Biochemist: The target is a DUF222 domain-containing protein from Actinomycetes, possibly just one domain of it, and the binder is a nanobody.

Target: MQFTEAELTNVLKGVALATLAAQSKDIRKGRLDVEQVWQDLGGYGRYEMLEGLSHRVLPALVALPEVDRVHGKRLKVRGSQLRAAVEETTGEEAGTGVRRKAYVVSMAALIAAGLAGLPPYVDPEK

Starting nanobody: DVQLVESGGGLVQAGGSLGLSCAASGTIFSVVLAGWYRQAPGKQREMVATSSSGKRTVYADSAKGRFTISRDNAKNTVYLQMNSLKPEDTAVYYCNYVPLSNSLNVNNYWGQGTQVTVSS

Here is the predicted structure of the unmutated complex.
């Protein structure tokens, strides 16, 4: 699937924020602001986190099937399509069997959170 | 500014081979994903092969077993070795680079394309 540079950047950051929330009960319970935690990583910390995630996130996004996008509507991707894209772009380092399935489900959930943060589609022809 | 320059295209007989290369001019940070796409007349651009870090590669079904993508990150160059070429491989081939910049933006660079023509 083709995404704009702004969309790819937005999804990647959204995955990073979802990852921070998954790692911290204080974020999930609202005791810490995830955006403040993100800023507190510093410039190097933010770059290292995005760089690390990008190698798993960006290949999966590109592997998603093309869908008709409608001006003013949010992108909707089925969970099964997202898991399939993650599976296809995941190497042997994720293991096999149950371990691999758990990784695929978890990574797909993080990417889904990033995709849900995209604004409604803006058709460049409009 | 980054420019991508494809080379290695041309005319080849069916069953022949071609090697494509794509070199980046300018400064590129971490190249997360590099790839080759193609567009035949009257068709949409399609993925042929992609390569991420760690030798993870994805091929279109039409390319599997015949084409090999490789990267030389030190030279900011991506390659496509095409073997057992068929007339239906005739297309303009585009390279694509997807880096993460030090300003935390994902960029998406495309080459101008190189023609591959496979005659019967």
């Amino acid at each position: 699937m083709q995404f704009t540079e702004a969309e790819l950047t937005n999804v990647l950051k959204g995955v990073a924020l979802a990852t921070l929330a998954a790692q911290s009960k204080d974020i999930r319970k609202g005791r810490l602001d995830v955006e403040q935690v993100w800023q507190d990583l510093g410039g190097y910390g933010r770059y290292e986190m995005l760089e690390g995630l990008s190698h798993r996130v960006l290949p999966a996004l590109v592997a998603l099937p093309e869908v008709d996008r409608v001006h003013g509507k949010r992108l909707k991707v089925r969970g099964s399509q997202l898991r399939a894209a993650v599976e296809e772009t995941t190497g042997e380092e994720a293991g096999t069997g149950v371990r691999r399935k758990a990784y695929v489900v978890s990574m797909a959930a993080l990417i889904a959170a990033g995709l849900a943060g995209l604004p409604p589609y803006v058709d460049p022809e409009k | 500014d980054v420019q991508l320059v494809e080379s290695g295209g041309g005319l080849v007989q069916a069953g022949g081979s071609l090697g494509l290369s794509c070199a980046a001019s300018g400064t590129i940070f971490s190249v997360v994903l590099a790839g080759w796409y193609r567009q035949a007349p009257g068709k949409q651009r399609e993925m042929v092969a992609t390569s991420s870090s760690g030798k993870r590669t994805v091929y279109a079904d039409s390319a599997k077993g015949r084409f090999t993508i490789s990267r030389d990150n030190a030279k900011n160059t991506v390659y496509l070795q095409m073997n057992s070429l068929k007339p239906e491989d005739t297309a303009v081939y585009y390279c694509n680079y997807v880096p993460l910049s030090n300003s935390l933006n994902v960029n998406n660079y495309w080459g101008q394309g190189t023609q591959v023509t496979v005659s019967s």

What is the site like?

Structural biologist: It is mostly helical, including the target's Glu5 to Leu12 and Arg46 to Val62, plus a stretch around Thr89. Nanobody numbering is sequential. Every structure and binding effect here is computed rather than measured.

Biochemist: What does p.Gly54Ser do? This CDR2 glycine has no stable target contact.

Structural biologist: It is predicted to be very damaging. Serine finds no partner either, but the nanobody shifts, its Leu33 leaving the target's Val62 and its Val106 leaving Leu58. Local contacts don't explain why.

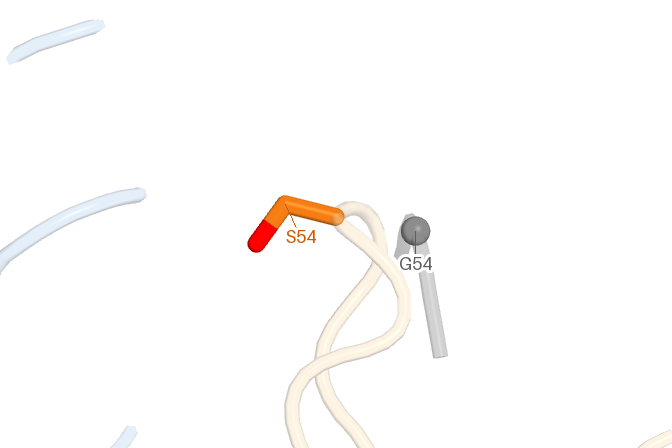
p.Gly54Ser, with the old binder overlaid on the new pose and no target residue near enough to draw; close-ups show old side chains gray, new ones orange and target residues blue. Dashes in these pictures mark polar contacts in a single prediction; the text counts only contacts that most of the models share.

Biochemist: And p.Val32Ser/p.Arg56Gly/p.Leu104Met/p.Asn105Phe? Val32 rests on the target's Ser54, His55 and Leu58, Arg56 on Thr89 to Gly91, and Leu104 on Arg46, Tyr47 and Leu50. Asn105 grazes Thr9.

Structural biologist: Predicted affinity falls steeply. Ser32 and Gly56 hold nothing steadily, and the pose moves, bringing Met104 and Phe105 to the target's Tyr103. Lost packing may contribute, but no single substitution can be blamed.

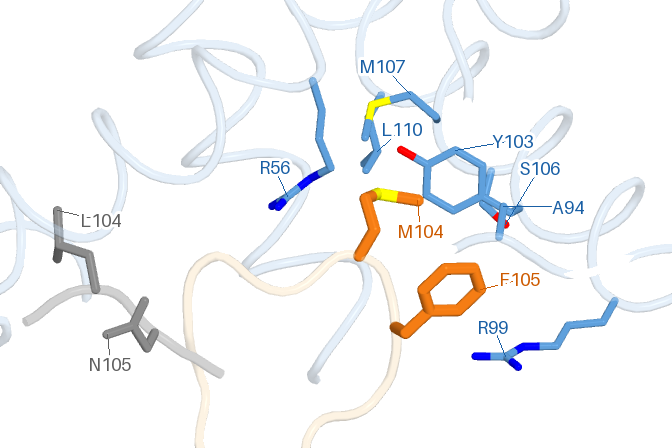
p.Leu104Met/p.Asn105Phe near target Tyr103, Ser106, Met107 and Leu110, with the old binder overlaid on the new pose.

Biochemist: What about p.Asn102Tyr, in CDR3, where asparagine only brushes the target's Tyr47?

Structural biologist: It is predicted to be tolerated. The new ring lies against Tyr47, apparently adding too little to displace the starting design as the running best.

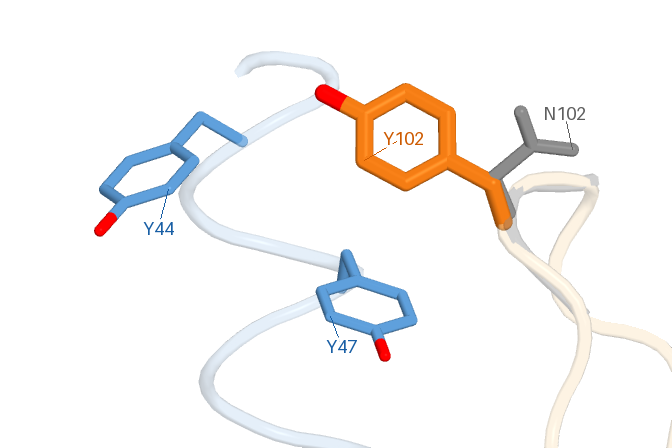
p.Asn102Tyr with target Tyr44 and Tyr47.

Biochemist: In CDR1, Ser30 hydrogen-bonds to the target's Glu51. How does p.Ser30Arg fare?

Structural biologist: The predicted effect is neutral. Arginine instead packs against and hydrogen-bonds to Tyr47, while the nanobody's Val32 loses His55. It looks like an even trade.

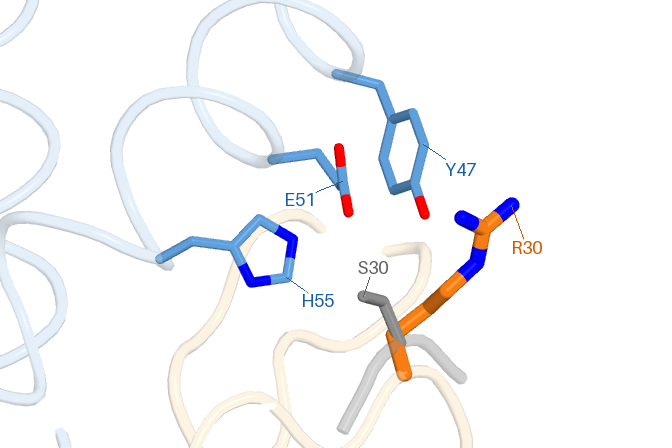
p.Ser30Arg with target Tyr47, Glu51 and His55.

Biochemist: Take p.Ser52Thr/p.Ser53Arg/p.Ser101Gly/p.Asn105Leu. Ser53 hydrogen-bonds to the target's His55, while Ser52, Ser101 and Asn105 skim Pro59, Tyr47 and Thr9, respectively.

Structural biologist: Predicted affinity hardly changes, yet the nanobody docks differently. Thr52 meets the target's Leu32 and hydrogen-bonds to Asp40, and Arg53 lies on Leu41. That says little about how these residues suit the original site, and none is carried forward.

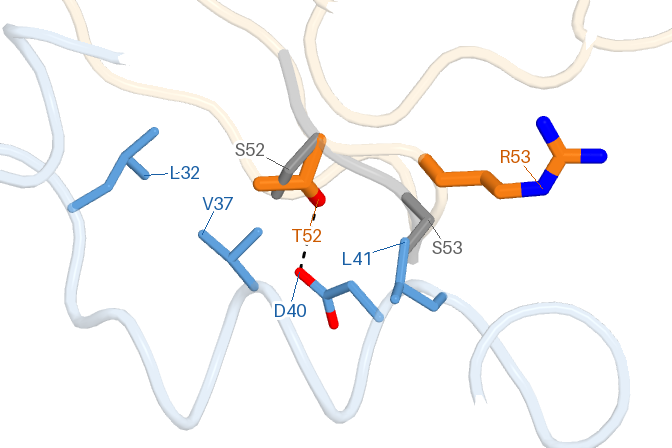
p.Ser52Thr/p.Ser53Arg near target Leu32, Val37, Asp40 and Leu41, with the old binder overlaid on the new pose.

Biochemist: Leu33, in CDR1, sits against the target's Pro59 and Val62. What happens with p.Leu33Gln?

Structural biologist: It is expected to hurt badly. No reliable pose emerges. Presumably a polar amide is a poor replacement for leucine against that nonpolar patch.

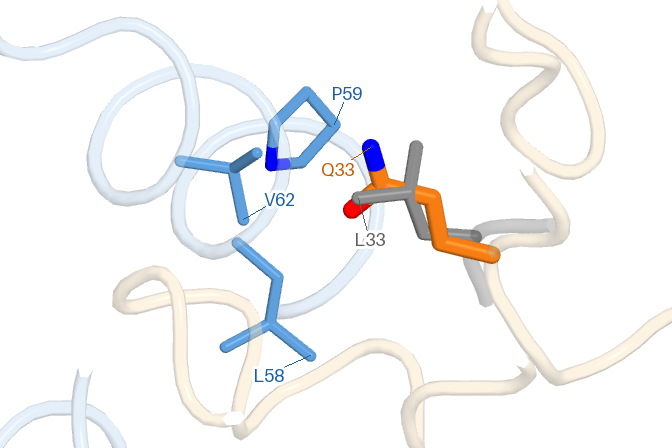
p.Leu33Gln overlaid on the earlier pose, with target Leu58, Pro59 and Val62.

Biochemist: And p.Leu100Tyr? This CDR3 leucine nestles among the target's Tyr47, Leu50 and Glu51.

Structural biologist: That is predicted to weaken binding greatly, and the nanobody cannot be placed with confidence. The space may fit a branched aliphatic side chain but not a longer, rigid ring.

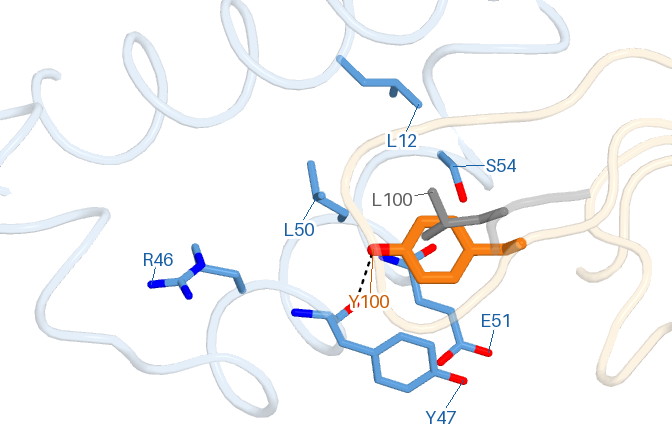
p.Leu100Tyr with target Leu12, Arg46, Tyr47, Leu50, Glu51 and Ser54.

Biochemist: Asn107, also in CDR3, scarcely reaches the target's Glu5. What does p.Asn107Arg give?

Structural biologist: Essentially no predicted change. Arginine packs against Glu5 and forms a salt bridge, but the cost of stripping water from both charges may cancel the gain.

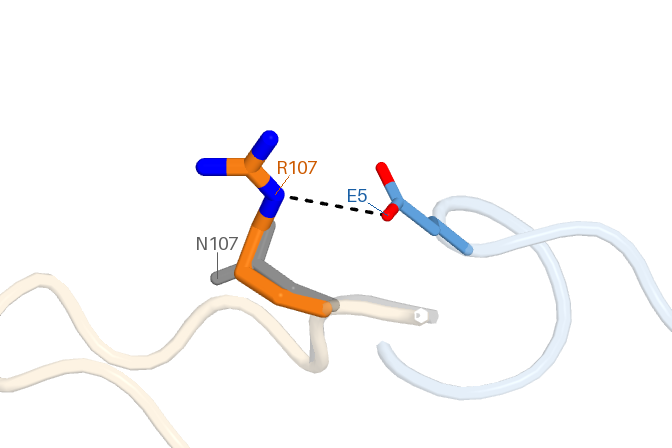
p.Asn107Arg with target Glu5.

Biochemist: And p.Asn107Gln, replacing that same lightly engaged asparagine?

Structural biologist: It is predicted to be tolerated, without benefit. Glutamine also just grazes Glu5, so the position seems permissive.

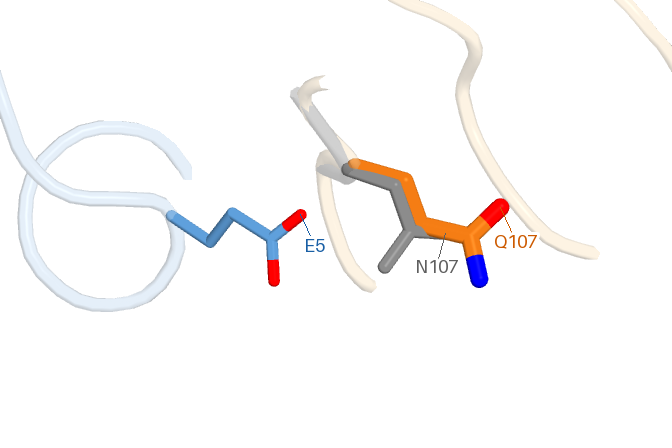
p.Asn107Gln with target Glu5.

Biochemist: Its neighbor Asn108 leans on the target's Glu5 and makes a backbone hydrogen bond with it. What about p.Asn108Gln?

Structural biologist: This is predicted to be advantageous, and the mutant becomes the running best. Glutamine reaches the target's Leu8 and Leu58, and its extra methylene may improve packing there. The gain comes although the nanobody's Ser30 loses its bond to Glu51, and Val32 loses His55 and Leu58.

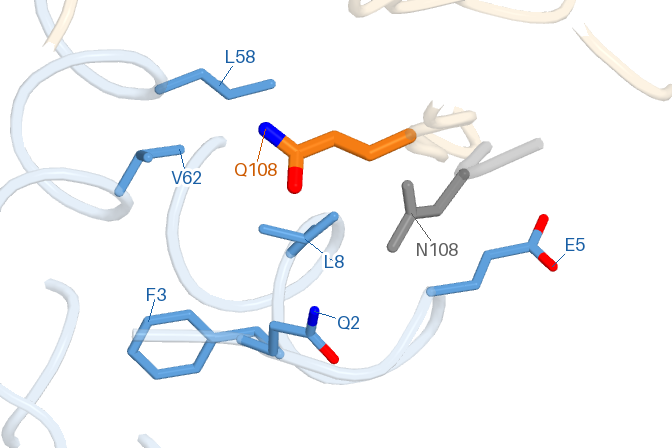
p.Asn108Gln with target Gln2, Phe3, Glu5, Leu8, Leu58 and Val62.

Biochemist: On that background, consider p.Ser30Arg/p.Ser52Thr/p.Val58Asn/p.Ser101Thr. Here Ser52 contacts the target's His55, Val58 contacts Gly91, and Ser30 and Ser101 brush Tyr47.

Structural biologist: Predicted affinity rises, so all four enter the running best. Thr52 spans His55 and Pro59, perhaps helped by its added methyl, although the nanobody's Leu33 loses Pro59. Asn58 lies against Thr89, while Arg30 and Thr101 remain marginal. The CDR2 contacts are a plausible explanation, but the credit belongs to the set.

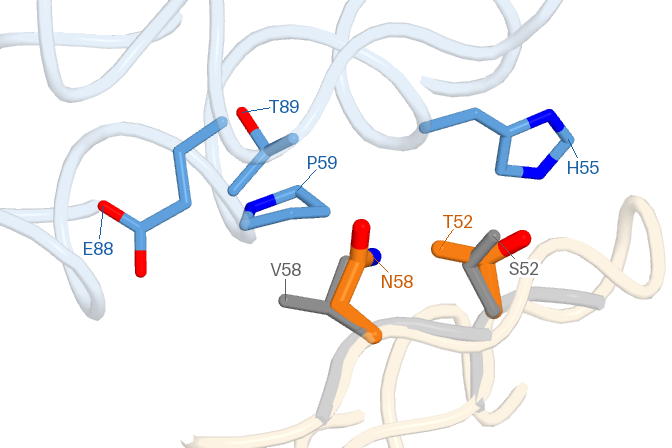
p.Val58Asn/p.Ser52Thr near target His55, Pro59, Glu88 and Thr89, with the old binder overlaid on the new pose.

Biochemist: What of p.Leu104Glu? The leucine lies across the target's Arg46, Tyr47 and Leu50.

Structural biologist: It is expected neither to help nor to hurt, and is not kept. Glutamate loses Tyr47 but still packs against Arg46 and Leu50, and its salt bridge to Arg46 may compensate. Elsewhere, the nanobody's Leu33 takes over Pro59 and Val62 from Thr52 and Met47.

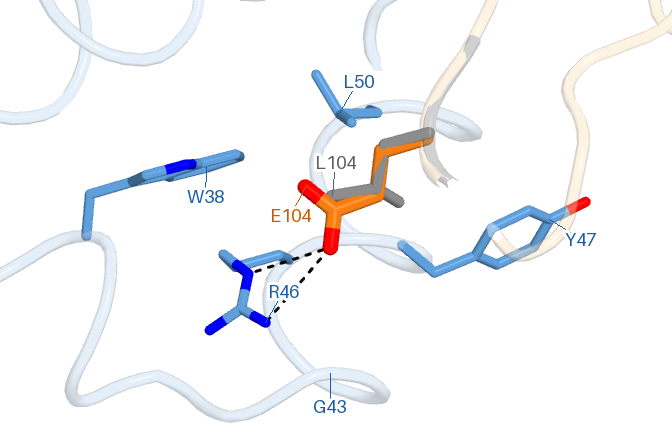
p.Leu104Glu with target Trp38, Gly43, Arg46, Tyr47 and Leu50.

Biochemist: How about p.Val32Asn/p.Arg56Ser/p.Leu104Gly/p.Asn107Arg? Val32 now touches the target's Ser54, and Asn107 touches Glu5. Arg56 hydrogen-bonds to Thr89's backbone, rests on Thr90 and pairs with Glu93. Leu104 still covers Arg46, Tyr47 and Leu50.

Structural biologist: The predicted effect is negative. Asn32 hydrogen-bonds to Ser54 and Arg107 stays on Glu5, but Ser56 has no lasting partner and Gly104 makes only faint contact. The pose shifts, and the nanobody's Ser53 lets go of His55. Shortening the side chains at 56 and 104 is a likely cause, though neither change is isolated.

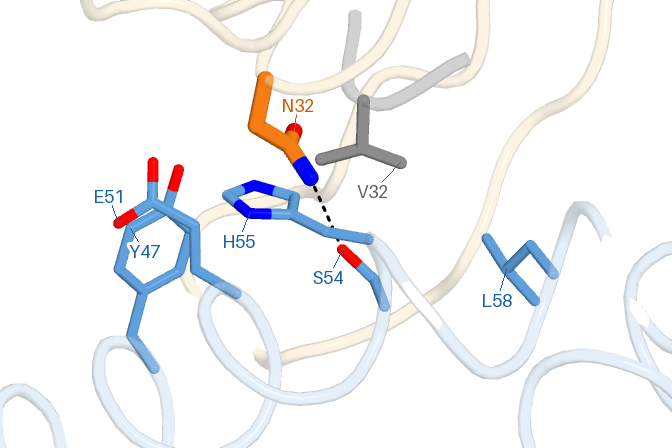
p.Val32Asn with target Tyr47, Glu51, Ser54, His55 and Leu58.

Biochemist: And p.Arg30Leu/p.Leu33Ile/p.Asn58Asp/p.Asn107Thr? Arg30 skims the target's Tyr47, while Leu33 contacts Leu58, Asn58 contacts Thr89 and Asn107 contacts Glu5.

Structural biologist: The combination is predicted to be severely damaging. With no dependable pose, there are no contacts to explain it. Isoleucine's different branching might fit poorly, or Asp58 might be repelled by the target's Glu88 and Glu93, but these are guesses.

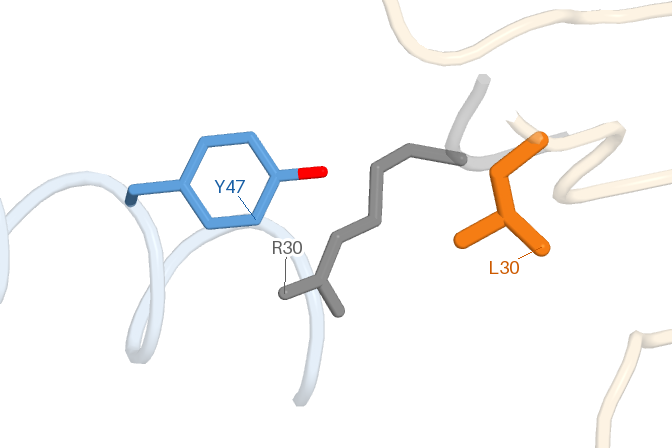
p.Arg30Leu overlaid on the earlier pose, with target Tyr47.

Biochemist: What does p.Gln108Trp do? In the running best, Gln108 packs against the target's Glu5 and Leu8, hydrogen-bonds to Phe3's backbone, and has a backbone hydrogen bond with Glu5.

Structural biologist: It is predicted to weaken binding. Tryptophan keeps the packing and the Glu5 bond, and the nanobody's Asn107 gains a bond to Glu5, but the link to Phe3 disappears. Together with the asparagine comparison, this suggests that both reach and an amide matter here.

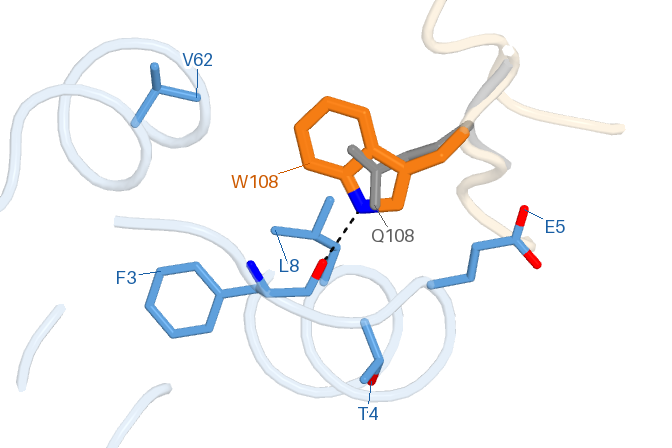
p.Gln108Trp with target Phe3, Thr4, Glu5, Leu8 and Val62.

Biochemist: Gly54 now makes a backbone hydrogen bond with the target's His55. What about p.Gly54Glu?

Structural biologist: Predicted affinity stays about level, so the running best stands. Glutamate packs against His55 in place of that bond, and the nanobody's Thr52 loses Pro59. Glycine therefore seems dispensable here. Serine's large predicted penalty arose on another background and remains unexplained.

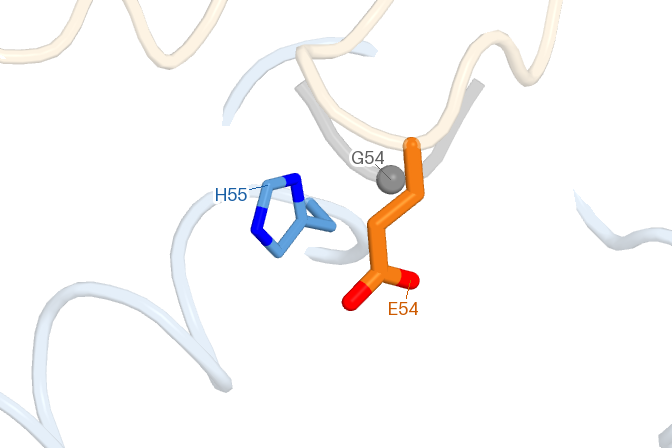
p.Gly54Glu with target His55.

Biochemist: Which design comes out best overall?

Structural biologist: The one carrying p.Ser30Arg/p.Ser52Thr/p.Val58Asn/p.Ser101Thr/p.Asn108Gln. It is predicted to bind far more strongly than the starting nanobody, with a confidently modelled interface.

Final nanobody: DVQLVESGGGLVQAGGSLGLSCAASGTIFRVVLAGWYRQAPGKQREMVATSTSGKRTNYADSAKGRFTISRDNAKNTVYLQMNSLKPEDTAVYYCNYVPLTNSLNVNQYWGQGTQVTVSS

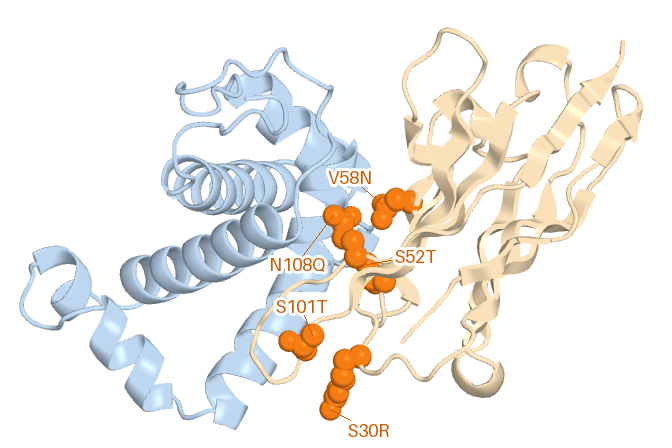
The final complex, with the target pale blue, the binder pale orange and side chains that differ from the start as orange spheres.

Biochemist: So what does this target want from a binder?

Structural biologist: The predictions favor aliphatic side chains on its helices: the nanobody's Leu100 against the target's Tyr47, Leu50 and Glu51, and Leu33 near Leu58. Val32 on Ser54, Val106 on Leu8, Thr9 and Leu12, and framework Met47 on Val62 extend that packing, though none is varied alone. Position 104 accepts leucine or glutamate, both long enough to reach Arg46 and Leu50.

Among polar residues, they favor glutamine at 108, bonding to Phe3's backbone and packing against Glu5 and Leu8. In the best model, the nanobody's Thr52, Ser53 and Gly54 gather around the target's His55, while Arg56 and Asn58 engage Thr89, with Arg56 also pairing with Glu93.

They disfavor glutamine at 33, tyrosine at 100, tryptophan at 108 and, at least on the starting background, serine at 54. Trimming Arg56 is suspect, though only on evidence from combined substitutions. Extra contacts from positions 102 and 107, even a salt bridge, bring no clear predicted gain.